# An antibody Fv against UPF0122 protein KQ78_00740

The target, UPF0122 protein KQ78_00740 from Candidatus Izimaplasma: MDILEKALGIIELYDLYQALLTDKQKEYFESYYFDNFSITEISENMNVSRNAIHDQLKKTVNKLNDFEEKLNLKRLGKERKNIINKLIDVSKDEEVIGLLTELKKVE

The starting Fv: VH: EVKLDETGGGLVQPGRPMKLSCVASGFSESITSLNWVRQSPEKGLEWVAQIFGFLESDETYYSDSVKGRFTISRDDSKSSVYLQMNNLRAEDMGIYYCTSRDGDIYYWGQGTLVTVSA VL: DVVMTQTPLSLPVSLGDQASISCRSSQSLVDSDGNSNLHWYLQKPGQSPKLLIYKASNRASGVPDRFSGSGSGTDFTLKISRVEAEDLGVYFCSQEYGTTITFGGGTKLEIK

Modelled complex:
Amino acid sequence: MDILEKALGIIELYDLYQALLTDKQKEYFESYYFDNFSITEISENMNVSRNAIHDQLKKTVNKLNDFEEKLNLKRLGKERKNIINKLIDVSKDEEVIGLLTELKKVE
Amino acid sequence: EVKLDETGGGLVQPGRPMKLSCVASGFSESITSLNWVRQSPEKGLEWVAQIFGFLESDETYYSDSVKGRFTISRDDSKSSVYLQMNNLRAEDMGIYYCTSRDGDIYYWGQGTLVTVSA
Amino acid sequence: DVVMTQTPLSLPVSLGDQASISCRSSQSLVDSDGNSNLHWYLQKPGQSPKLLIYKASNRASGVPDRFSGSGSGTDFTLKISRVEAEDLGVYFCSQEYGTTITFGGGTKLEIK
């Protein structure tokens, strides 16, 4: 449970920021987190040492955390959704609710 | 001053267990990668086990000579890595080092002696 | 496992001599990035091993420039241009490319 929650957290950052990563960083990340390959399996598949895979994965995760620390797309997105949900909850105007629902889809 | 300190060695009878500890000090981050390497006059330096800790998922690897008998584990709250050695044999005797790497910098502890004798 | 073979086992020298130590691997250590995953260590008496050269040719921090590493694939050489007393000890090569980590048998650098 806790292991799954932490993995989902870093995957969420990947979804937000992957355009800022190199193709090699994305390939290693996806092999490990999406395809469930071990470091050894990636090492064999990519013909690169286990240390190199580990170093690159660590750098990639650190970069994703640094992007969120500086850009806050996850935090601000969550805050916007919370405010939109509260507005939907208190509104009685169906046109306003419709507009808020559409705004919630903007990411 | 980054240091690795091995403890837990000593005299043990064949077939008995022993647990080694490696405590990291002076690191600014949790240990994410560590190896145990042993040294004996007969075999020289011999890799024993490796742990990669990455977020919440640990990957562990063992030499064939210890697979099934030894277990490497870590406790980040204590900045420690452990080697649980079960069913010790005479060929397991030697000085055990923990080693860690941070980029181009390699850290080795001072070693702890494991003696297996009836 | 990748077998690492070092020669010579013992290398007697006079201070100021050049020394050359060979390491051969049973398979190529070159990865897809072009790195040779071969490292050199020095173990002085009573001490743990210390890294000298990583990835065949890169000197670790604080290592004097009289140490140089060369080679690629399966054949690697460590050279010491002018041996000093502090260089005496046992030199090991290692590989971390395969599924296991393996070490050469060592070369003892000693005074004639």
């Amino acid at each position: 449970m806790d292991i799954l929650e932490k993995a989902l957290g870093i995957i969420e950052l990947y979804d937000l920021y992957q355009a800022l990563l190199t193709d090699k960083q994305k390939e290693y990340f996806e092999s490990y987190y999406f395809d469930n390959f071990s470091i050894t399996e990636i090492s064999e598949n990519m013909n690169v040492s286990r240390n190199a895979i580990h170093d690159q994965l660590k750098k990639t995760v650190n970069k994703l955390n640094d992007f969120e620390e500086k850009l806050n797309l996850k935090r601000l997105g969550k805050e916007r959704k919370n405010i939109i949900n509260k507005l939907i909850d208190v509104s009685k105007d169906e046109e306003v609710i419709g507009l808020l629902t559409e705004l919630k889809k903007v990411e | 001053e980054v240091k690795l300190d091995e403890t837990g060695g000593g005299l043990v009878q064949p077939g008995r267990p022993m647990k080694l500890s490696c405590v990291a000090s002076g690191f600014s981050e949790s240990i994410t990668s560590l190896n145990w390497v042993r040294q004996s006059p007969e075999k020289g330096l011999e890799w024993v086990a490796q742990i990669f800790g990455f977020l919440e998922s640990d990957e562990t690897y063992y030499s064939d000579s210890v697979k099934g008998r030894f277990t490497i584990s870590r406790d980040d709250s204590k900045s420690s890595v452990y080697l649980q050695m079960n069913n010790l044999r005479a060929e397991d005797m030697g000085i055990y080092y923990c080693t860690s790497r941070d980029g181009d910098i390699y850290y080795w502890g001072q070693g702890t002696l494991v003696t297996v004798s009836a | 496992d990748v077998v690492m073979t070092q020669t010579p086992l013992s290398l007697p020298v006079s201070l100021g001599d050049q020394a050359s130590i060979s390491c051969r691997s049973s398979q190529s250590l070159v990865d897809s990035d072009g790195n040779s995953n071969l490292h050199w260590y020095l173990q002085k008496p009573g001490q743990s091993p210390k890294l000298l050269i990583y990835k065949a040719s890169n000197r670790a921090s604080g290592v004097p420039d009289r140490f140089s590493g060369s080679g690629s694939g399966t054949d690697f050489t460590l050279k010491i241009s002018r041996v000093e007393a502090e260089d005496l000890g046992v030199y090991f090569c290692s590989q971390e490319y395969g599924t296991t980590i393996t070490f050469g048998g060592g070369t003892k650098l000693e005074i004639k």

Numbering is sequential along each chain. Binder residues are labelled heavy or light, and all others are the target's. Every structure and binding effect here was computed, not measured.

The site was largely helical. At the start, the heavy chain covered I39, R50, H54 and the hydrophobic L57 and V61, while the light chain met K24, N51 and the loop around N47. Each variant was built on, and compared with, the best design so far, the incumbent.

## Heavy F52I

The calculation was indifferent to heavy F52I. Isoleucine in CDR-H2 packed against I39, R50 and H54 as phenylalanine had, suggesting that an aromatic ring was dispensable. Hydrogen bonds gained elsewhere brought no net advantage, and the incumbent stayed.

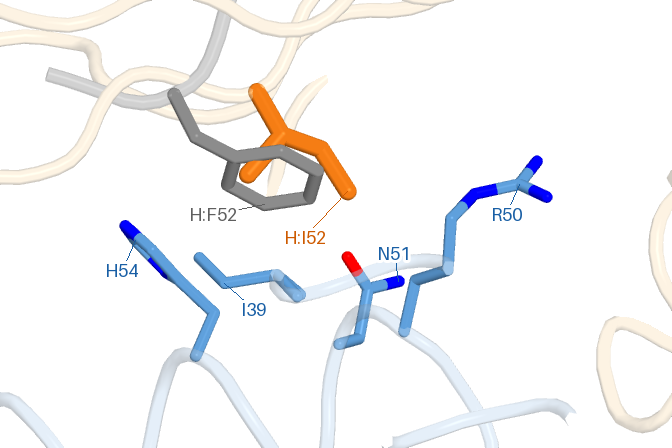
Heavy F52I, with the old side chain gray, the new one orange, and target I39, R50, N51 and H54 blue. The close-ups each come from a single predicted structure, whose polar contacts are dashed; a bond that most other predictions lack is treated as absent in the text.

## Heavy S33A + light G98S

This pair made little difference and was not kept. Heavy S33 had only grazed H54, and alanine made no lasting contact. Light position 98 brushed R50 either way, so little was at stake.

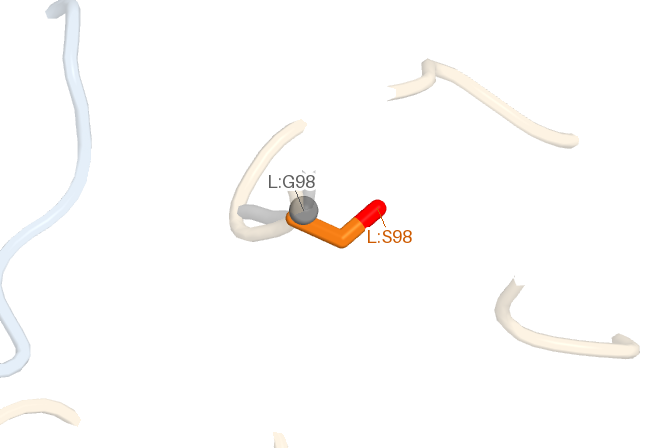
Light G98S, with no target residue near enough to draw.

## Heavy F52L + light D33E

The calculation favored this variant, which became the incumbent. Heavy L52 retained R50 and H54 but released I39. In CDR-L1, the longer light E33 traded a salt bridge with K24 for a hydrogen bond to Y28 and packing on V48. Elsewhere, heavy Q50 gained a hydrogen bond to N51, and heavy D102 a salt bridge with K58. Neither substitution could be credited alone.

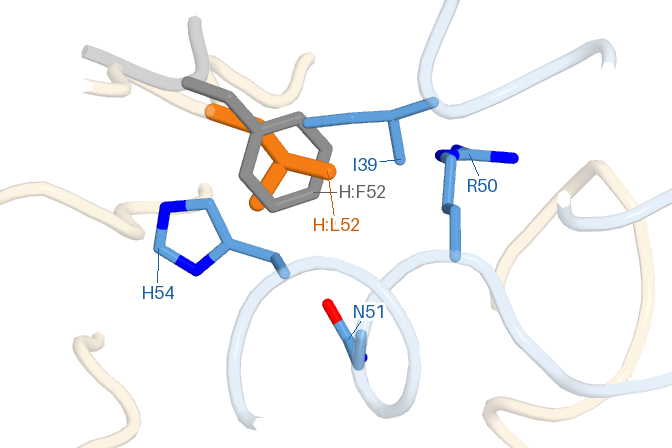
Heavy F52L beside I39, R50, N51 and H54.

## Light S32M + Y97T

These substitutions were disfavored and dropped. Light S32 had hydrogen-bonded to the backbone of M46 and N47, whereas methionine engaged only M46. In CDR-L3, threonine still packed on N47 but lost tyrosine's hydrogen bond there and its contact with V48. Both changes plausibly loosened the hold on this loop.

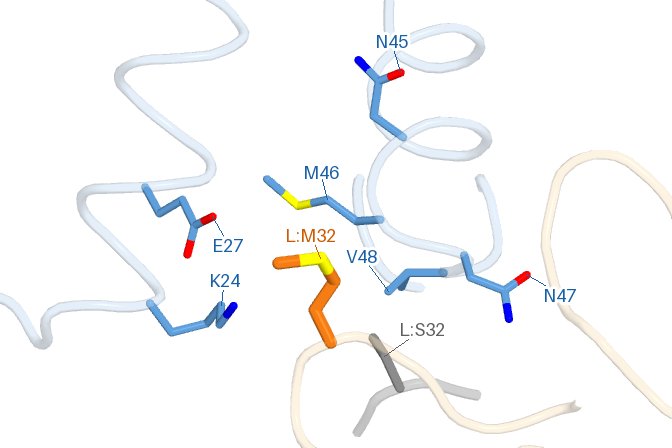
Light S32M near K24, M46, N47 and V48.

## Heavy S33N

Heavy S33N was favored by the calculation and carried forward. Serine in CDR-H1 had skimmed N51 and H54, while asparagine hydrogen-bonded to N51, perhaps because its longer amide reached more reliably. The gain came despite heavy R101 and heavy D102 losing their salt bridges with D55 and K58.

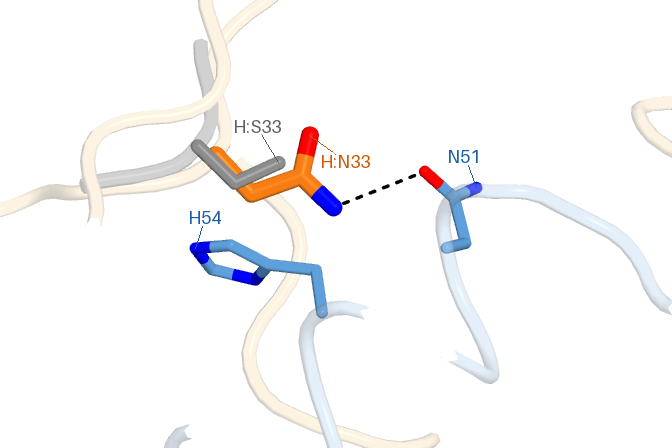
Heavy S33N beside N51 and H54.

## Light D31T + E96A

The calculation strongly disfavored this pair, leaving the incumbent in place. Light position 31 was peripheral before and after. Light E96, however, had hydrogen-bonded to N51, which alanine's methyl group cannot do. That loss was the likelier cause, though it was not isolated.

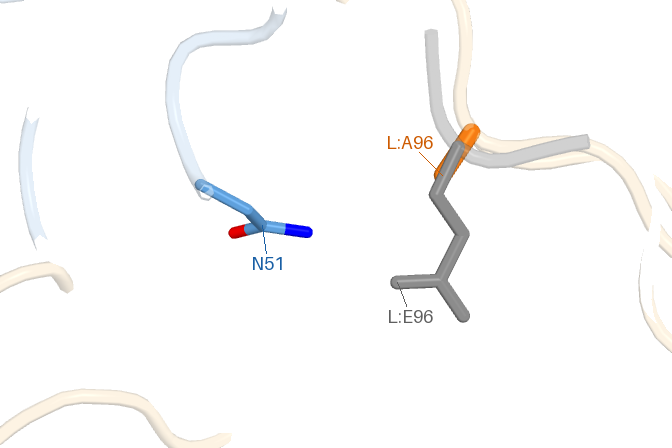
Light E96A beside N51.

## Light Y97S

On its own, light Y97S was disfavored and discarded. Tyrosine had hydrogen-bonded to N47 and lain across N47, V48 and S49. Serine held none of them, suggesting that a hydroxyl was little use without the bulk to reach the loop.

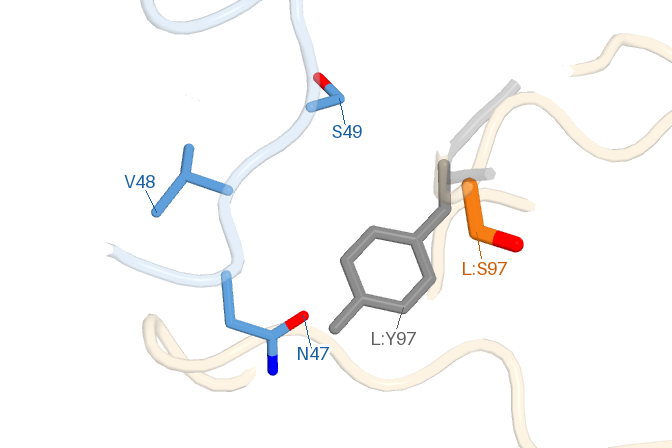
Light Y97S beside N47, V48 and S49.

## Heavy N33K + light E96Y + light Y97R

This combination was heavily disfavored and set aside. It replaced two hydrogen-bond partners of N51 and the tyrosine covering the N47 loop. The variant could not be placed reliably on the target, so its contacts were unknown. Adding positive charge near R50 may have contributed.

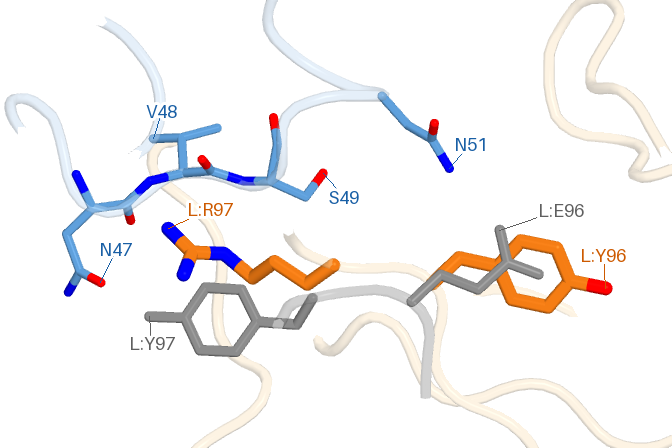
Light Y97R and E96Y, laid onto the earlier design's pose, with N47, V48, S49 and N51.

## Heavy Q50G + L52N + G53Y

Here the calculation came out strongly against the variant, and the incumbent stood. Glycine gave up heavy Q50's hydrogen bonds to R50 and N51. Polar asparagine only grazed R50, where leucine had packed on R50 and H54. Tyrosine lost heavy G53's backbone hydrogen bond to H54. With so much of CDR-H2 disengaged, blame could not be apportioned.

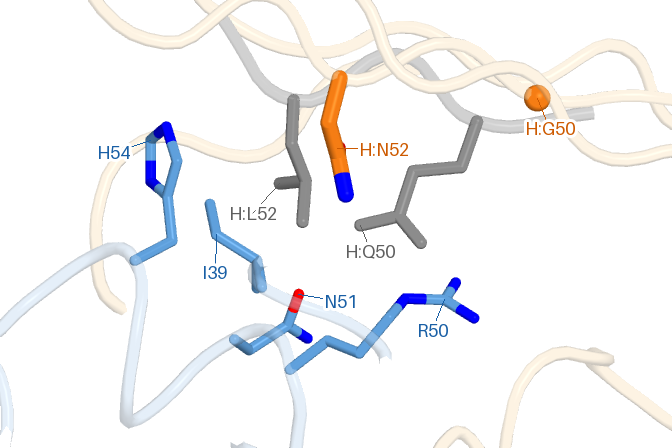
Heavy L52N and Q50G with I39, R50, N51 and H54.

## Heavy G103D + light Y97L

Neither favored nor disfavored, this pair was not adopted. In CDR-H3, heavy D103 gained a salt bridge with K59 and a backbone hydrogen bond to D55, but D55's nearby negative charge may have offset them. Light L97 lost N47 while still packing on V48 and S49.

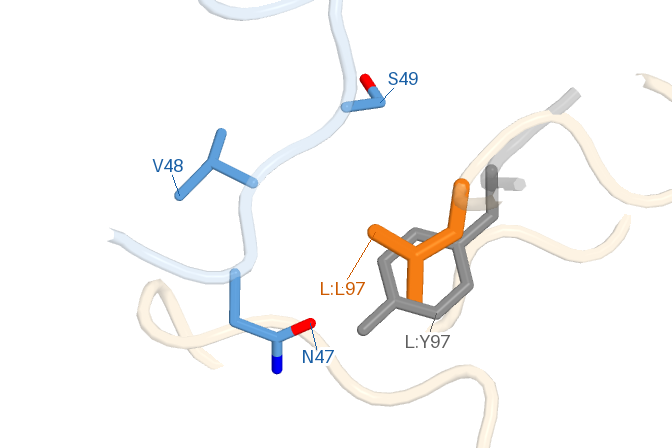
Light Y97L beside N47, V48 and S49.

## Heavy Q50Y + E56V + E59W

These substitutions were strongly disfavored and went no further. Heavy Y50 bonded to R50 but no longer to N51, and heavy V56 lost the salt bridge with K6. Heavy W59 packed on Y32, I39 and H54 but surrendered glutamate's hydrogen bonds to the I39 and T40 backbone and to T40's side chain. New packing apparently could not repay the polar losses.

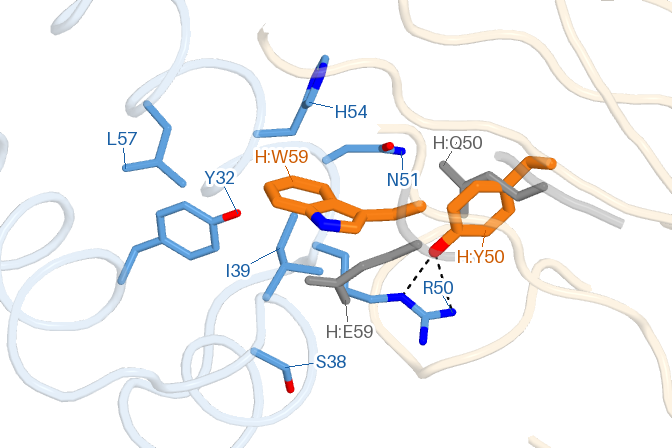
Heavy E59W and Q50Y among Y32, I39, R50, N51 and H54.

## Heavy N33S + light S32G + light T99D

The calculation disfavored this variant, so it was dropped. Heavy S33 still bonded to N51, and light D99 kept the backbone bond to R50. Light G32 retained only its backbone bond to N47, while heavy E59 lost its bond to the T40 backbone. The contacts did not single out a cause.

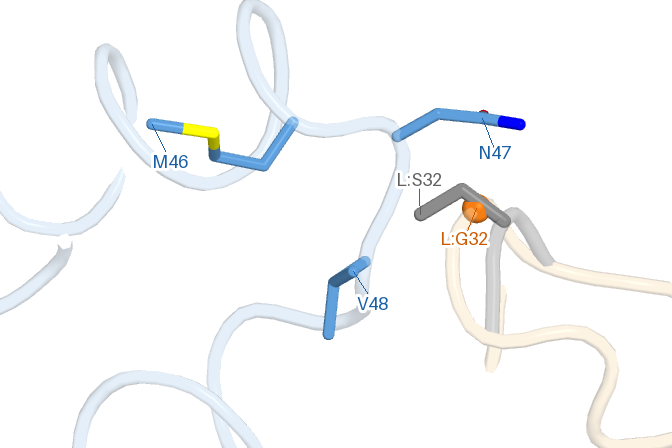
Light S32G, one of this variant's substitutions, beside M46, N47 and V48.

## Light S32G

Alone, light S32G left the prediction essentially unchanged, and the incumbent remained. Glycine again kept only the backbone-to-backbone bond with N47. Serine's hydroxyl therefore seemed dispensable, and this substitution by itself did not account for the previous setback.

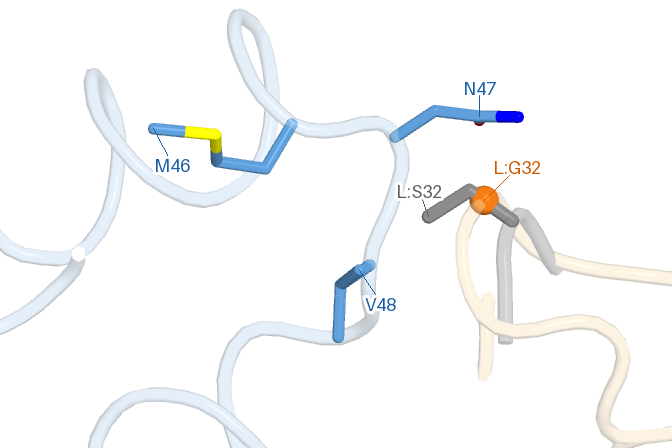
Light S32G on its own, beside M46, N47 and V48.

## Light Y97L

Light Y97L also came out level and was not kept. Leucine lost the N47 contacts but covered V48 and S49, and the light V30 backbone picked up a bond to N47. Set against serine's result, this suggested that packing mattered more here than tyrosine's hydrogen bond.

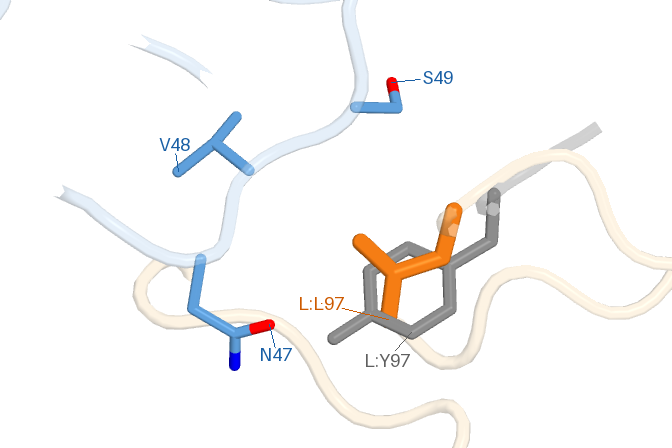
Light Y97L on its own, beside N47, V48 and S49.

## Heavy E59L + light S32T

This pair was sharply disfavored by the calculation and discarded. Light T32 preserved most of serine's contacts. Heavy L59 packed on I39 but lost every hydrogen bond glutamate had made there and at T40. A carboxylate suits exposed backbone NH groups near a helix start, so its removal was the more probable cause.

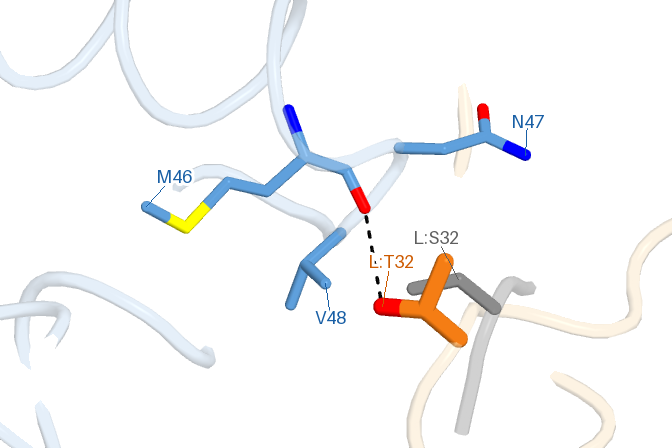
Light S32T beside M46, N47 and V48.

## Heavy G53T + heavy L55E + light V30L

The calculation favored this combination, making it the incumbent. Heavy T53 kept the backbone bond to H54. Heavy E55 packed on I10, where leucine had only brushed I10, Y33 and V61. Light L30 lost valine's faint contact with N47, and heavy Y61 regained packing on T40. These modest changes did not clearly explain the gain.

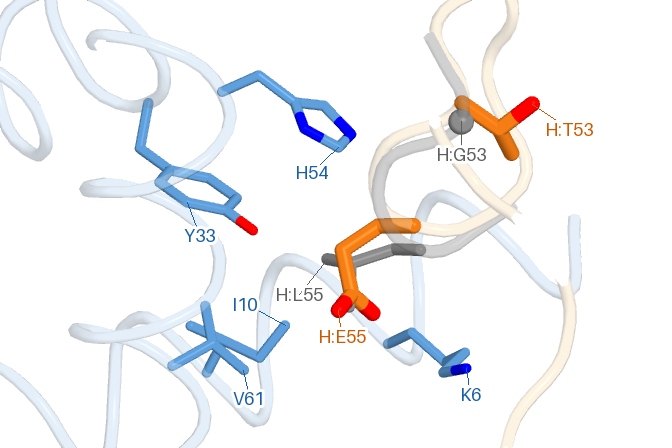
Heavy L55E and G53T with K6, I10, Y33, H54 and V61.

## The final design

That last incumbent was the best overall, strongly favored over the start and with a confidently predicted interface. It carried heavy S33N + F52L + G53T + L55E and light V30L + D33E.

Its sequence: VH: EVKLDETGGGLVQPGRPMKLSCVASGFSESITNLNWVRQSPEKGLEWVAQILTFEESDETYYSDSVKGRFTISRDDSKSSVYLQMNNLRAEDMGIYYCTSRDGDIYYWGQGTLVTVSA VL: DVVMTQTPLSLPVSLGDQASISCRSSQSLLDSEGNSNLHWYLQKPGQSPKLLIYKASNRASGVPDRFSGSGSGTDFTLKISRVEAEDLGVYFCSQEYGTTITFGGGTKLEIK

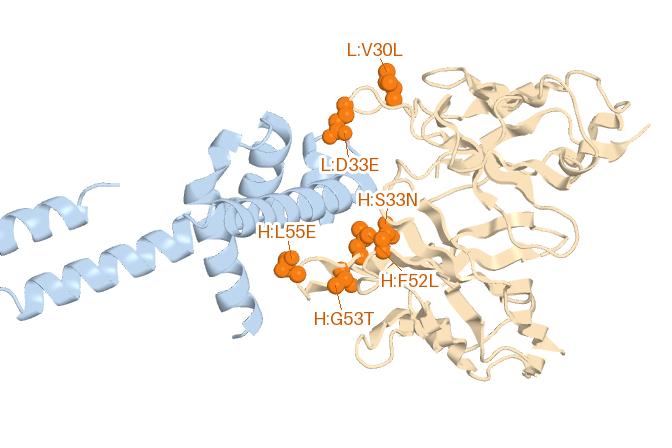
The final complex, target pale blue and binder pale orange, with side chains that differ from the start as orange spheres.

## What the target wants

The predictions favored polar partners around N51, supplied by heavy N33, heavy Q50 and light E96, and the carboxylate of heavy E59 at I39 and T40. Only heavy N33 was isolated; the case for the others rested on combined substitutions.

They also favored hydrophobic packing at heavy 52 against R50 and H54, where an aliphatic side chain sufficed, and tyrosine or leucine at light 97 over V48 and S49. Light 32 accepted serine or glycine. Heavy F54 on the patch around L57 and V61, and heavy Y61 at T40 and R50, completed the core but were never varied.

By these calculations, a designer should avoid shrinking light 97 to serine, stripping N51 of its partners, or exchanging heavy E59 for a hydrophobic residue. An added salt bridge was no guarantee of better predicted binding.